# Mutating a minibinder against a DnaB-like helicase domain protein

A lone tyrosine stands out among the leucines, alanines and arginines of the binding site on this target, a DnaB-like helicase N-terminal domain-containing protein from Kineosporia. All structures and binding effects here came from computation, not measurement.

Target sequence: MSRRSRPGMSPSELVVLGVALAHPHRAGTALDDLEPADFHSPQHGAVLTAIHTLVAHGQVPEPSLVIATLERQHGIRPLAAEPWGIVVHNCLSAMCTMPEGCRPHRIAVLEARLRRETYDQARLLAHLASGPLGELHDALNAVVSQLGRTLARIAEQTHPAEPRKIRAINRNQEAA

Starting binder: SEEEIMKKLEKIRKKLENSPKMSAEELVEIYKEVAEIIIEAEDEGFRLSVKIIELIFKILKLINEKIKKI

Modelled complex:
């Protein structure tokens, strides 16, 4: 059986979002440096965006307010099928640690993104193999740049090189 | 297996490093081989590690540098 499958979602997507929702005053600690595009699920990316929106407006991203924000932005149903209340509940149900314990889970989310990017780029490059060399060169340059960025983000989460003050500045920007 | 994938990729990396001039056709065949390794591994359910992806990244950089010279 030939199954052409993109690498799937990490269970850690649910964990980091659930911890952020359960500890909304420390959502930034749980979600440090994550982006909506890091998530396999567009619904999970939307949850992250809603949390960021609330924090940027000086509001605590507690679950009721996150759900209301998502419904305002996307209607009652997510981009797929389930109501936003169910999406948020599933994240909360996956919580298994505190915000300070999320680092391994953030790394797992990024590693899953890296695997998806690698697979997607392999398929693109295989497709471009029969085409013009210039198109291949442009695509390869973009692939190297994209993979390099994701690898660097994983390394930063594993061994942060920057001082604590610089990270606090980033959290303040998200809170605004 | 991870060992088999690492061996195939290291052979490719060494070929790229040890061949100062390669044709466009040779480079195309090499990157097709790399792409097939990735796709086949994922289709068989093997989860590529960060270590393997770092090696792939290095290989793609080498290919990109050689294509630029053409």
């Amino acid at each position: 059986m030939s199954r052409r499958s993109r690498p799937g979602m990490s269970p850690s997507e649910l964990v980091v979002l659930g911890v952020a929702l359960a500890h909304p005053h420390r959502a930034g600690t749980a979600l440090d440096d994550l982006e909506p595009a890091d998530f396999h699920s567009p619904q999970h990316g939307a949850v992250l965006t809603a949390i960021h929106t609330l924090v940027a407006h000086g509001q605590v991203p507690e679950p009721s307010l996150v759900i209301a924000t998502l419904e305002r932005q996307h209607g009652i149903r997510p981009l797929a099928a389930e109501p936003w209340g169910i999406v948020v509940h599933n994240c909360l149900s996956a919580m298994c640690t505190m915000p300070e314990g999320c680092r391994p889970h953030r790394i797992a989310v990024l590693e899953a993104r890296l695997r998806r990017e690698t697979y997607d780029q392999a398929r693109l490059l295989a497709h471009l193999a029969s085409g013009p060399l210039g198109e291949l060169h442009d695509a390869l340059n973009a692939v190297v740049s994209q993979l390099g960025r994701t690898l660097a983000r994983i390394a930063e989460q594993t061994h942060p090189a920057e001082p604590r003050k610089i990270r606090a500045i980033n959290r303040n920007q998200e809170a605004a | 297996s991870e060992e088999e994938i690492m061996k195939k990729l290291e052979k490719i990396r060494k070929k790229l490093e040890n061949s100062p001039k390669m044709s466009a056709e040779e480079l195309v065949e090499i990157y097709k081989e790399v792409a097939e390794i990735i796709i086949e591994a994922e289709d068989e359910g093997f989860r590529l590690s960060v270590k393997i992806i770092e090696l792939i990244f290095k290989i793609l950089k080498l290919i990109n540098e050689k294509i630029k010279k053409i």

The 70-residue binder faced the target with helices 2 and 3 and the loop between them, with its Glu42 against that tyrosine, target Tyr119. Each candidate carried binder mutations made on the working design, the best so far, and was compared with it.

## L48V/I53A/F57Y/I63V

Loop residue Leu48 grazed target Arg115 and Thr118. In helix 3, Ile53 packed on target Leu114, Arg115 and Thr118, Phe57 on Val144, Leu147, Gly148 and Leu151, and Ile63 on Leu140.

The predicted outcome was a loss of binding. Ala53 reached only Leu114, while the other positions kept their partners. Reduced packing at 53 may have contributed.

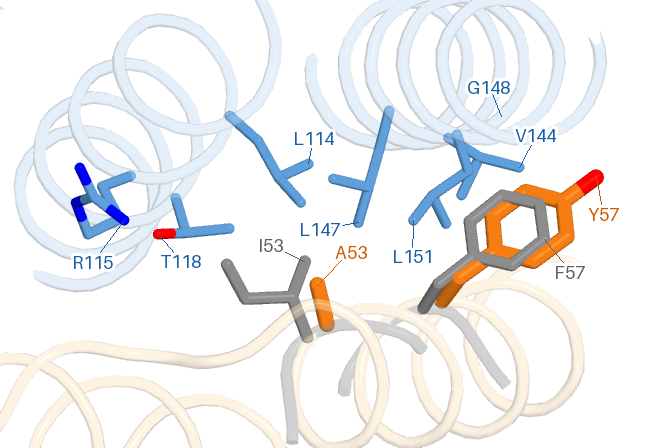
F57Y and I53A near target Leu114, Thr118, Val144 and Leu151, with old side chains gray, new ones orange and target residues blue. The close-ups each come from a single predicted structure, whose polar contacts are dashed; some don't hold up in repeat predictions, and the text doesn't count them.

## A35S/I39A/E42A/L60V

Along helix 2, Ala35 touched target Ala122, Ile39 touched Ala122 and Arg123, and Glu42 touched Tyr119. Leu60 in helix 3 rested on target Leu140.

Carrying these mutations, the binder was predicted to attach far less firmly. No reliable pose emerged, perhaps because shortening several side chains removed too much contact surface.

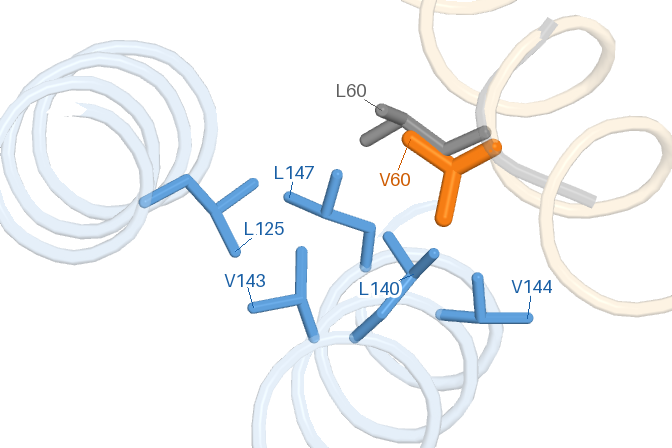
L60V, overlaid on the working design's pose, near target Leu125, Leu140 and Val143.

## I53L/K61Y

Ile53 lay against target Leu114, Arg115 and Thr118, and Lys61 against Val144.

On a quick pass, the pair seemed binding-neutral in the model and was not kept. Both replacements retained those partners. Elsewhere, gains such as a hydrogen bond from binder Asp43 to target Tyr119 may have offset losses such as that from binder Asn64 to target His137.

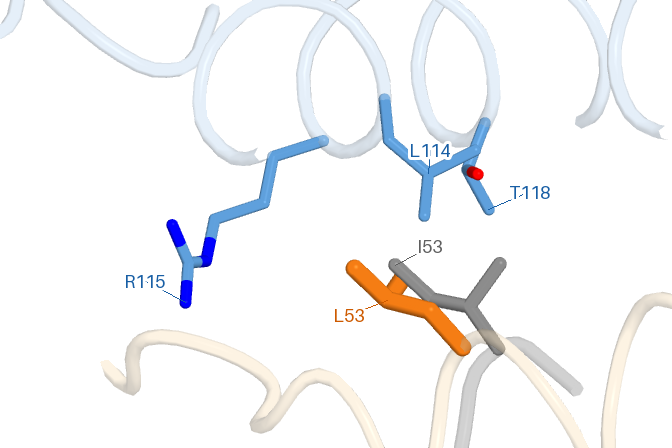
I53L beside target Leu114, Arg115 and Thr118.

## L48Q/F57Y

Leu48 brushed target Arg115 and Thr118, while Phe57 covered the patch from Val144 to Leu151.

The computed outcome was a large loss of binding. Tyr57 kept the same partners, but Gln48 made no lasting contact. F57Y had also appeared in a milder loss, casting suspicion on the polar glutamine, though so faint a lost contact hardly explained the drop.

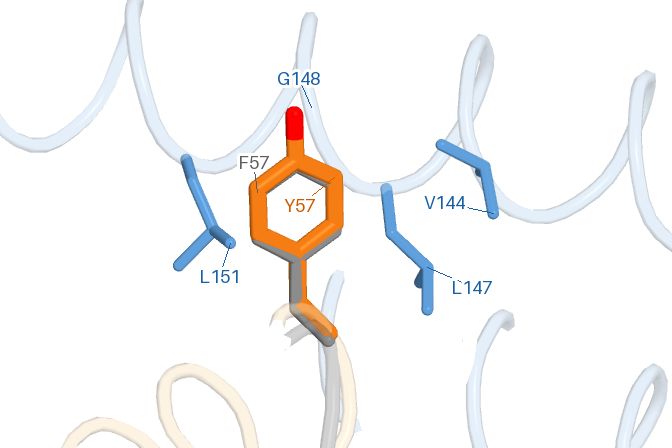
F57Y among target Val144, Leu147, Gly148 and Leu151.

## V28S/I38V/I39W/L48F

In helix 2, Val28 met target Ala129, Ile38 met Thr118 and Ala122, and Ile39 met Ala122 and Arg123. Leu48 skimmed target Arg115 and Thr118.

With this set, the binder was expected to hold much less firmly, and its placement was uncertain. Tryptophan may have been too bulky where the helices approached closely.

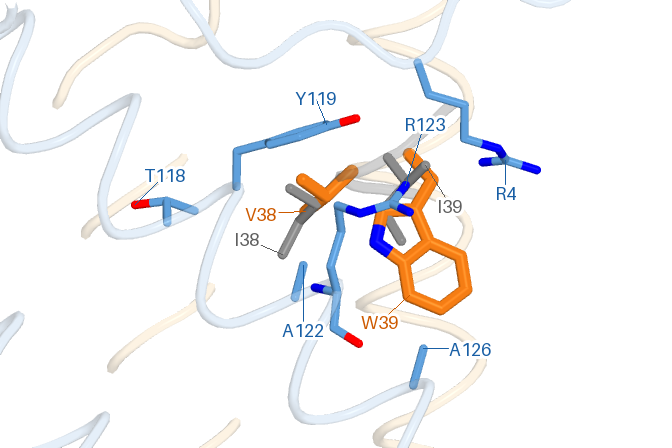
I39W and I38V, overlaid on the working design's pose, near target Thr118, Ala122 and Arg123.

## I39L/L48W/I56T/I67Q

Ile39 packed on target Ala122 and Arg123, Leu48 and Ile56 both grazed Thr118, and Ile67, late in helix 3, lay on Leu133, Leu136 and His137.

At first look, these mutations seemed to hurt predicted binding badly, leaving no dependable pose. A polar glutamine facing leucines was one plausible cause.

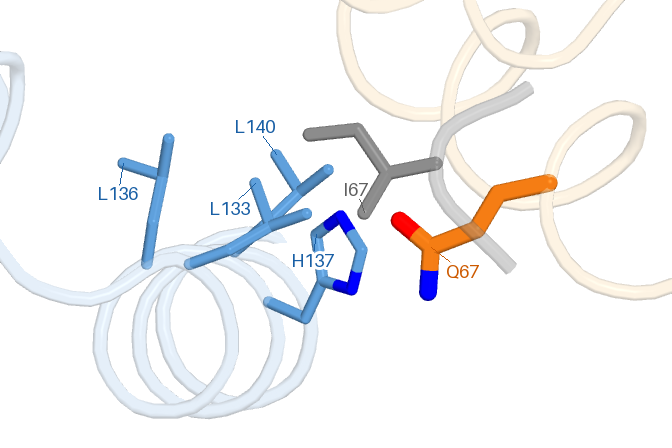
I67Q near target Leu133, Leu136 and His137.

## I38L/E42R/D43F/L60I

Ile38 contacted target Thr118 and Ala122, Glu42 contacted Tyr119, and Leu60 contacted Leu140. Asp43 made glancing contact with target Arg3, Arg4 and Tyr119.

The modelled outcome was a steep loss of binding, with no settled pose. Removing two acids and adding a positive charge probably suited this arginine-rich region poorly.

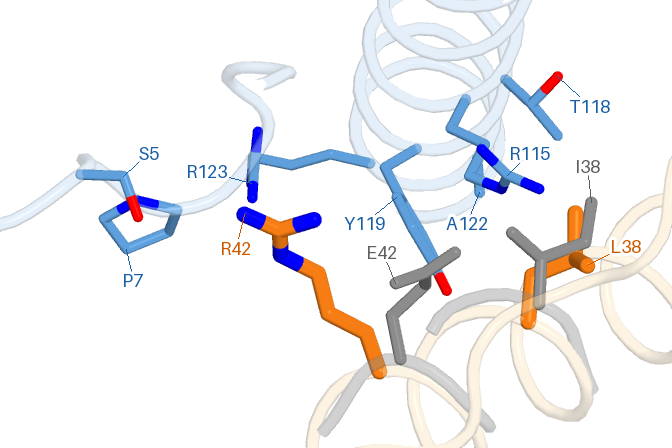
E42R and I38L near target Arg115, Tyr119 and Arg123.

## A35M/E42L

Ala35 sat against target Ala122, and Glu42 against Tyr119.

Carrying A35M/E42L, the binder was predicted to attach much more weakly. Met35 packed on target Leu125 instead, and binder Ile38 lost target Thr118. Leu42 kept Tyr119 and gained a backbone hydrogen bond to target Ser5. Crowding at 35 or the missing charge at 42 could have been responsible.

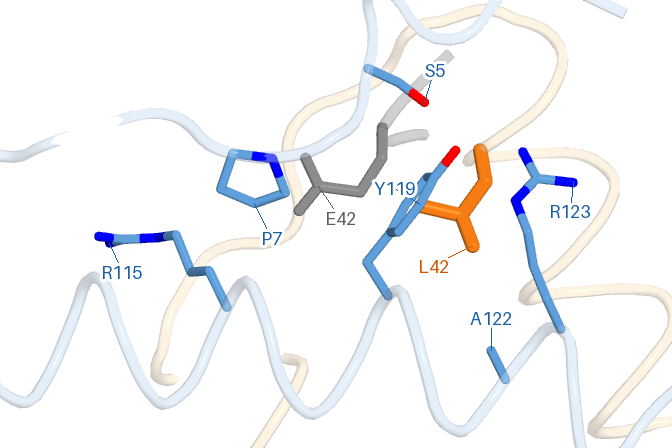
E42L near target Ser5, Tyr119 and Arg123.

## I38L/F57G

Ile38 packed on target Thr118 and Ala122, and Phe57 spanned Val144, Leu147, Gly148 and Leu151.

A quick pass suggested severe harm to predicted binding. The pose shifted, Leu38 kept only Thr118, and Gly57 merely brushed Leu151. Glycine has no side chain and tends to destabilize helices, making it the likelier culprit.

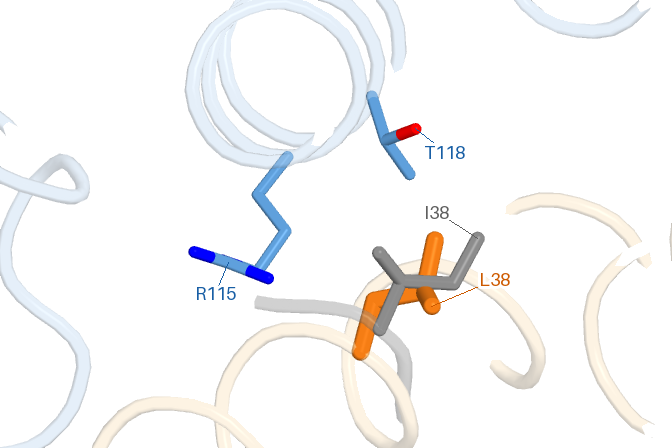
I38L beside target Arg115 and Thr118, with the earlier binder overlaid on the candidate's pose.

## A35Y/L48K/V50P/L60I

Ala35 touched target Ala122, Leu48 grazed Arg115 and Thr118, Val50 in helix 3 met Glu111 and Leu114, and Leu60 met Leu140.

The predicted outcome was a large loss of binding, with no trustworthy pose. Tyrosine's bulk, lysine's charge near an arginine and proline's rigid backbone were all possible causes.

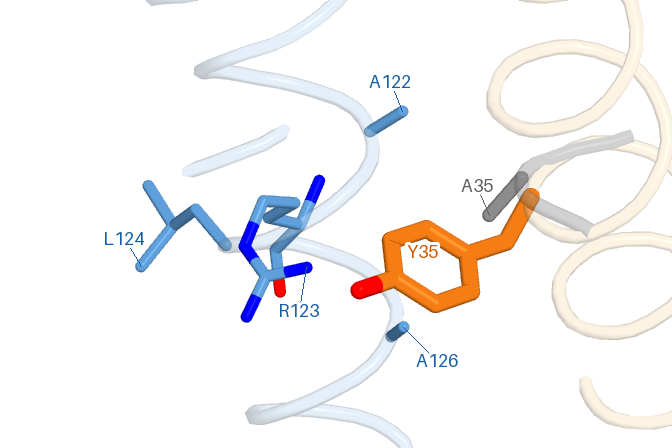
A35Y, overlaid on the working design's pose, near target Ala122, Arg123 and Ala126.

## R47P/N64A

Loop residue Arg47 packed on target Arg115, bringing like charges together. Asn64 in helix 3 hydrogen-bonded to target His137 and Asn141 and touched Leu140.

With R47P/N64A, the binder was predicted to attach more firmly, and this became the working design. Pro47 still packed on Arg115, while Ala64 kept only a backbone hydrogen bond to His137. Relief of repulsion was a likely reason, although alanine also favors helices and neither mutation was tried alone.

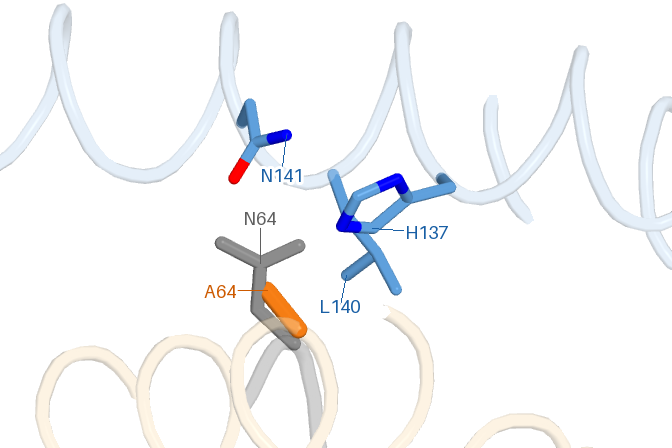
N64A beside target His137, Leu140 and Asn141.

## A35F/D43E/F46V/A64N

In the new working design, Ala35 grazed target Ala122 and Ala126, and Asp43 formed a salt bridge with Arg123. Backbone hydrogen bonds joined binder Phe46 to target Tyr119 and binder Ala64 to target His137.

On a quick pass, the set seemed to hurt computed binding. Phe35 packed on Ala122 and Leu125, Val46 kept its bond, and Asn64 regained its original contacts. Glu43 lost steady contact, so the broken salt bridge may have mattered.

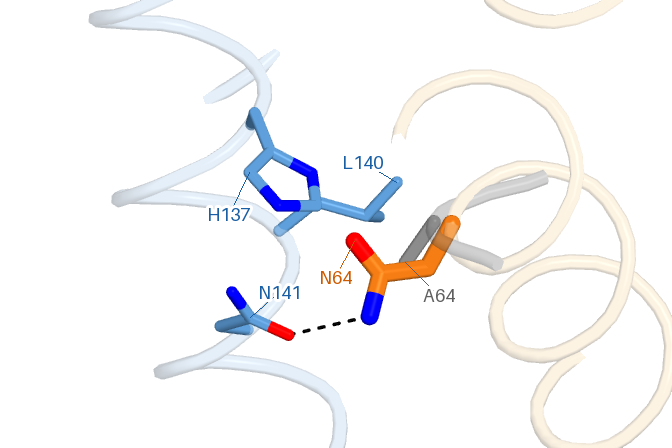
A64N beside target His137, Leu140 and Asn141.

## I39L/G45D/L48Q/E54S

Ile39 lay on target Ala122 and Arg123, Gly45 brushed Ser5, and Glu54 packed on Leu151. Leu48 now packed on target Tyr119 and made backbone hydrogen bonds to it and Arg115.

The expected outcome was a major loss of binding. Leu39 added Tyr119, but Asp45 and Gln48 had no stable partners and Ser54 hardly reached Leu151. Binder Glu42 also lost target Tyr119 and its salt bridge to Arg123. Altering the loop may have unsettled this whole region.

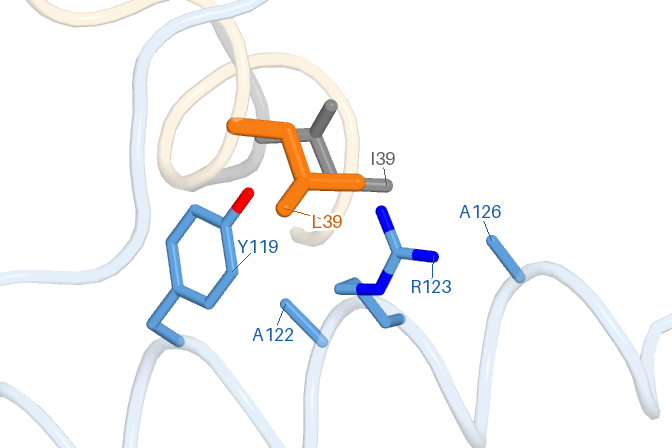
I39L near target Tyr119, Ala122 and Arg123.

## A35V/E42D/K68A/K69R

Ala35 only skimmed target Ala122 and Ala126. Glu42 formed salt bridges with target Arg6 and Arg123 and packed on Tyr119. In helix 3, Lys68 touched target His137, while Lys69 had no steady partner.

Carrying these mutations, the binder was predicted to hold more firmly, and it became the working design. Val35 packed on Ala122, Leu125 and Ala126, and binder Ile67 gained contact with target Leu136. Asp42 preserved the salt bridges, Ala68 still met His137, and Arg69 stayed free. Valine plausibly filled a shallow gap, though its effect was not isolated.

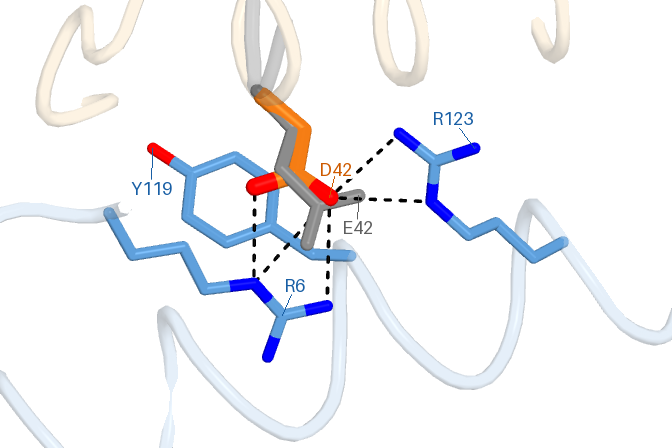
E42D among target Arg6, Tyr119 and Arg123.

## Y31L/F57Q/A68S/I70L

Tyr31 in helix 2 hydrogen-bonded to the backbone of target Leu125 and Ala129 and packed on both and on Leu136. Phe57 covered target Val144, Gly148 and Leu151, Ala68 touched His137, and terminal Ile70 grazed Leu133.

At first look, the set seemed neutral for predicted binding and was not adopted. Leu31 traded its hydrogen bonds for packing on target Leu136 and Leu140. Gln57 packed on target Val144, Leu147 and Leu151 and hydrogen-bonded to the Val144 backbone, while Ser68 and Leu70 made faint contact. Neither aromatic ring appeared essential.

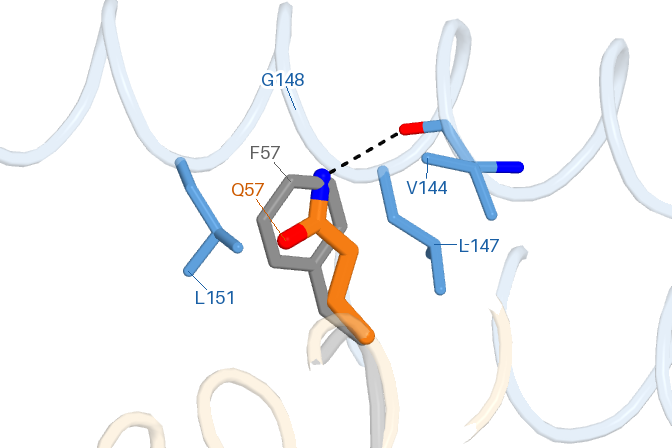
F57Q among target Val144, Leu147, Gly148 and Leu151.

## K32Y/P47I

Lys32 in helix 2 packed on target Ala129, and Pro47 on Arg115.

The computed outcome was no real change in binding, so the working design stayed. Tyr32 added target Ala126, and Ile47 kept Arg115. This suggested that being uncharged mattered more at 47 than being proline.

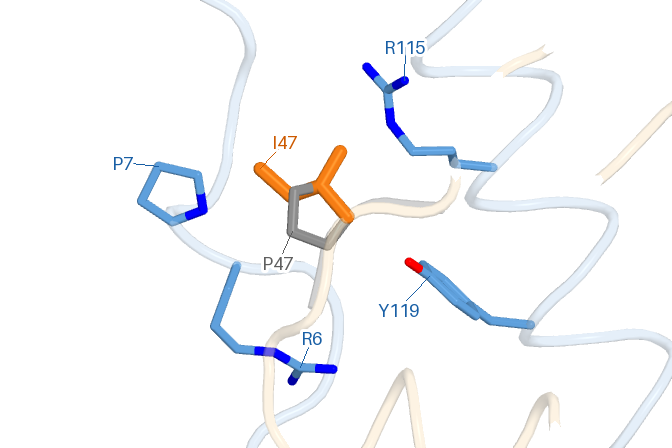
P47I near target Arg6, Arg115 and Tyr119.

## The final design

The best design carried A35V/E42D/R47P/N64A/K68A/K69R. It was predicted to bind far better than the start, with a confidently modelled interface.

Final binder: SEEEIMKKLEKIRKKLENSPKMSAEELVEIYKEVVEIIIEADDEGFPLSVKIIELIFKILKLIAEKIARI

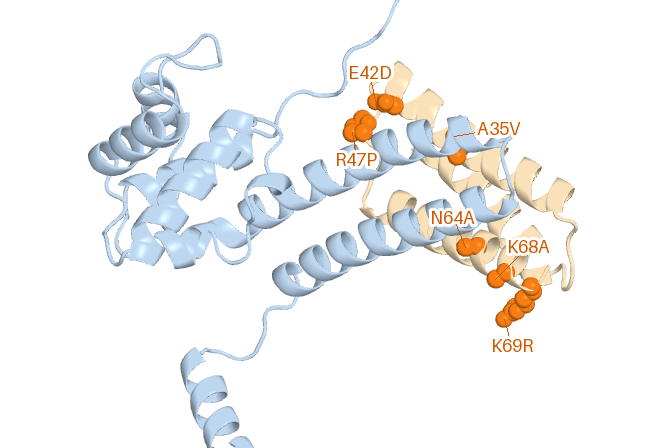
The final complex, with the target pale blue, the binder pale orange and side chains that differ from the start as orange spheres.

## What the target wanted

Mutations always came in groups, so preferences at single positions remained inferences. The predictions favored nonpolar packing along both binder helices: Val35, Ile38 and Ile39 around target Ala122, isoleucine or leucine at 53 against target Leu114 and Thr118, Leu60 and Ile63 on target Leu140, and Ile67 on target Leu133 and Leu136. Binder position 31 accepted tyrosine or leucine, position 57 accepted phenylalanine or glutamine, and alanine sufficed at 64 and 68.

Around target Tyr119, they favored acids at binder positions 42 and 43 to meet target Arg6 and Arg123, an uncharged residue at 47 beside target Arg115, and leucine at 48. Changes to avoid, all seen only in candidates with weaker predicted binding, included bulky residues at 35, removal of the acid at 42, glycine or tyrosine at 57, and any tested replacement of Ile38, Ile39, Leu48 or Leu60.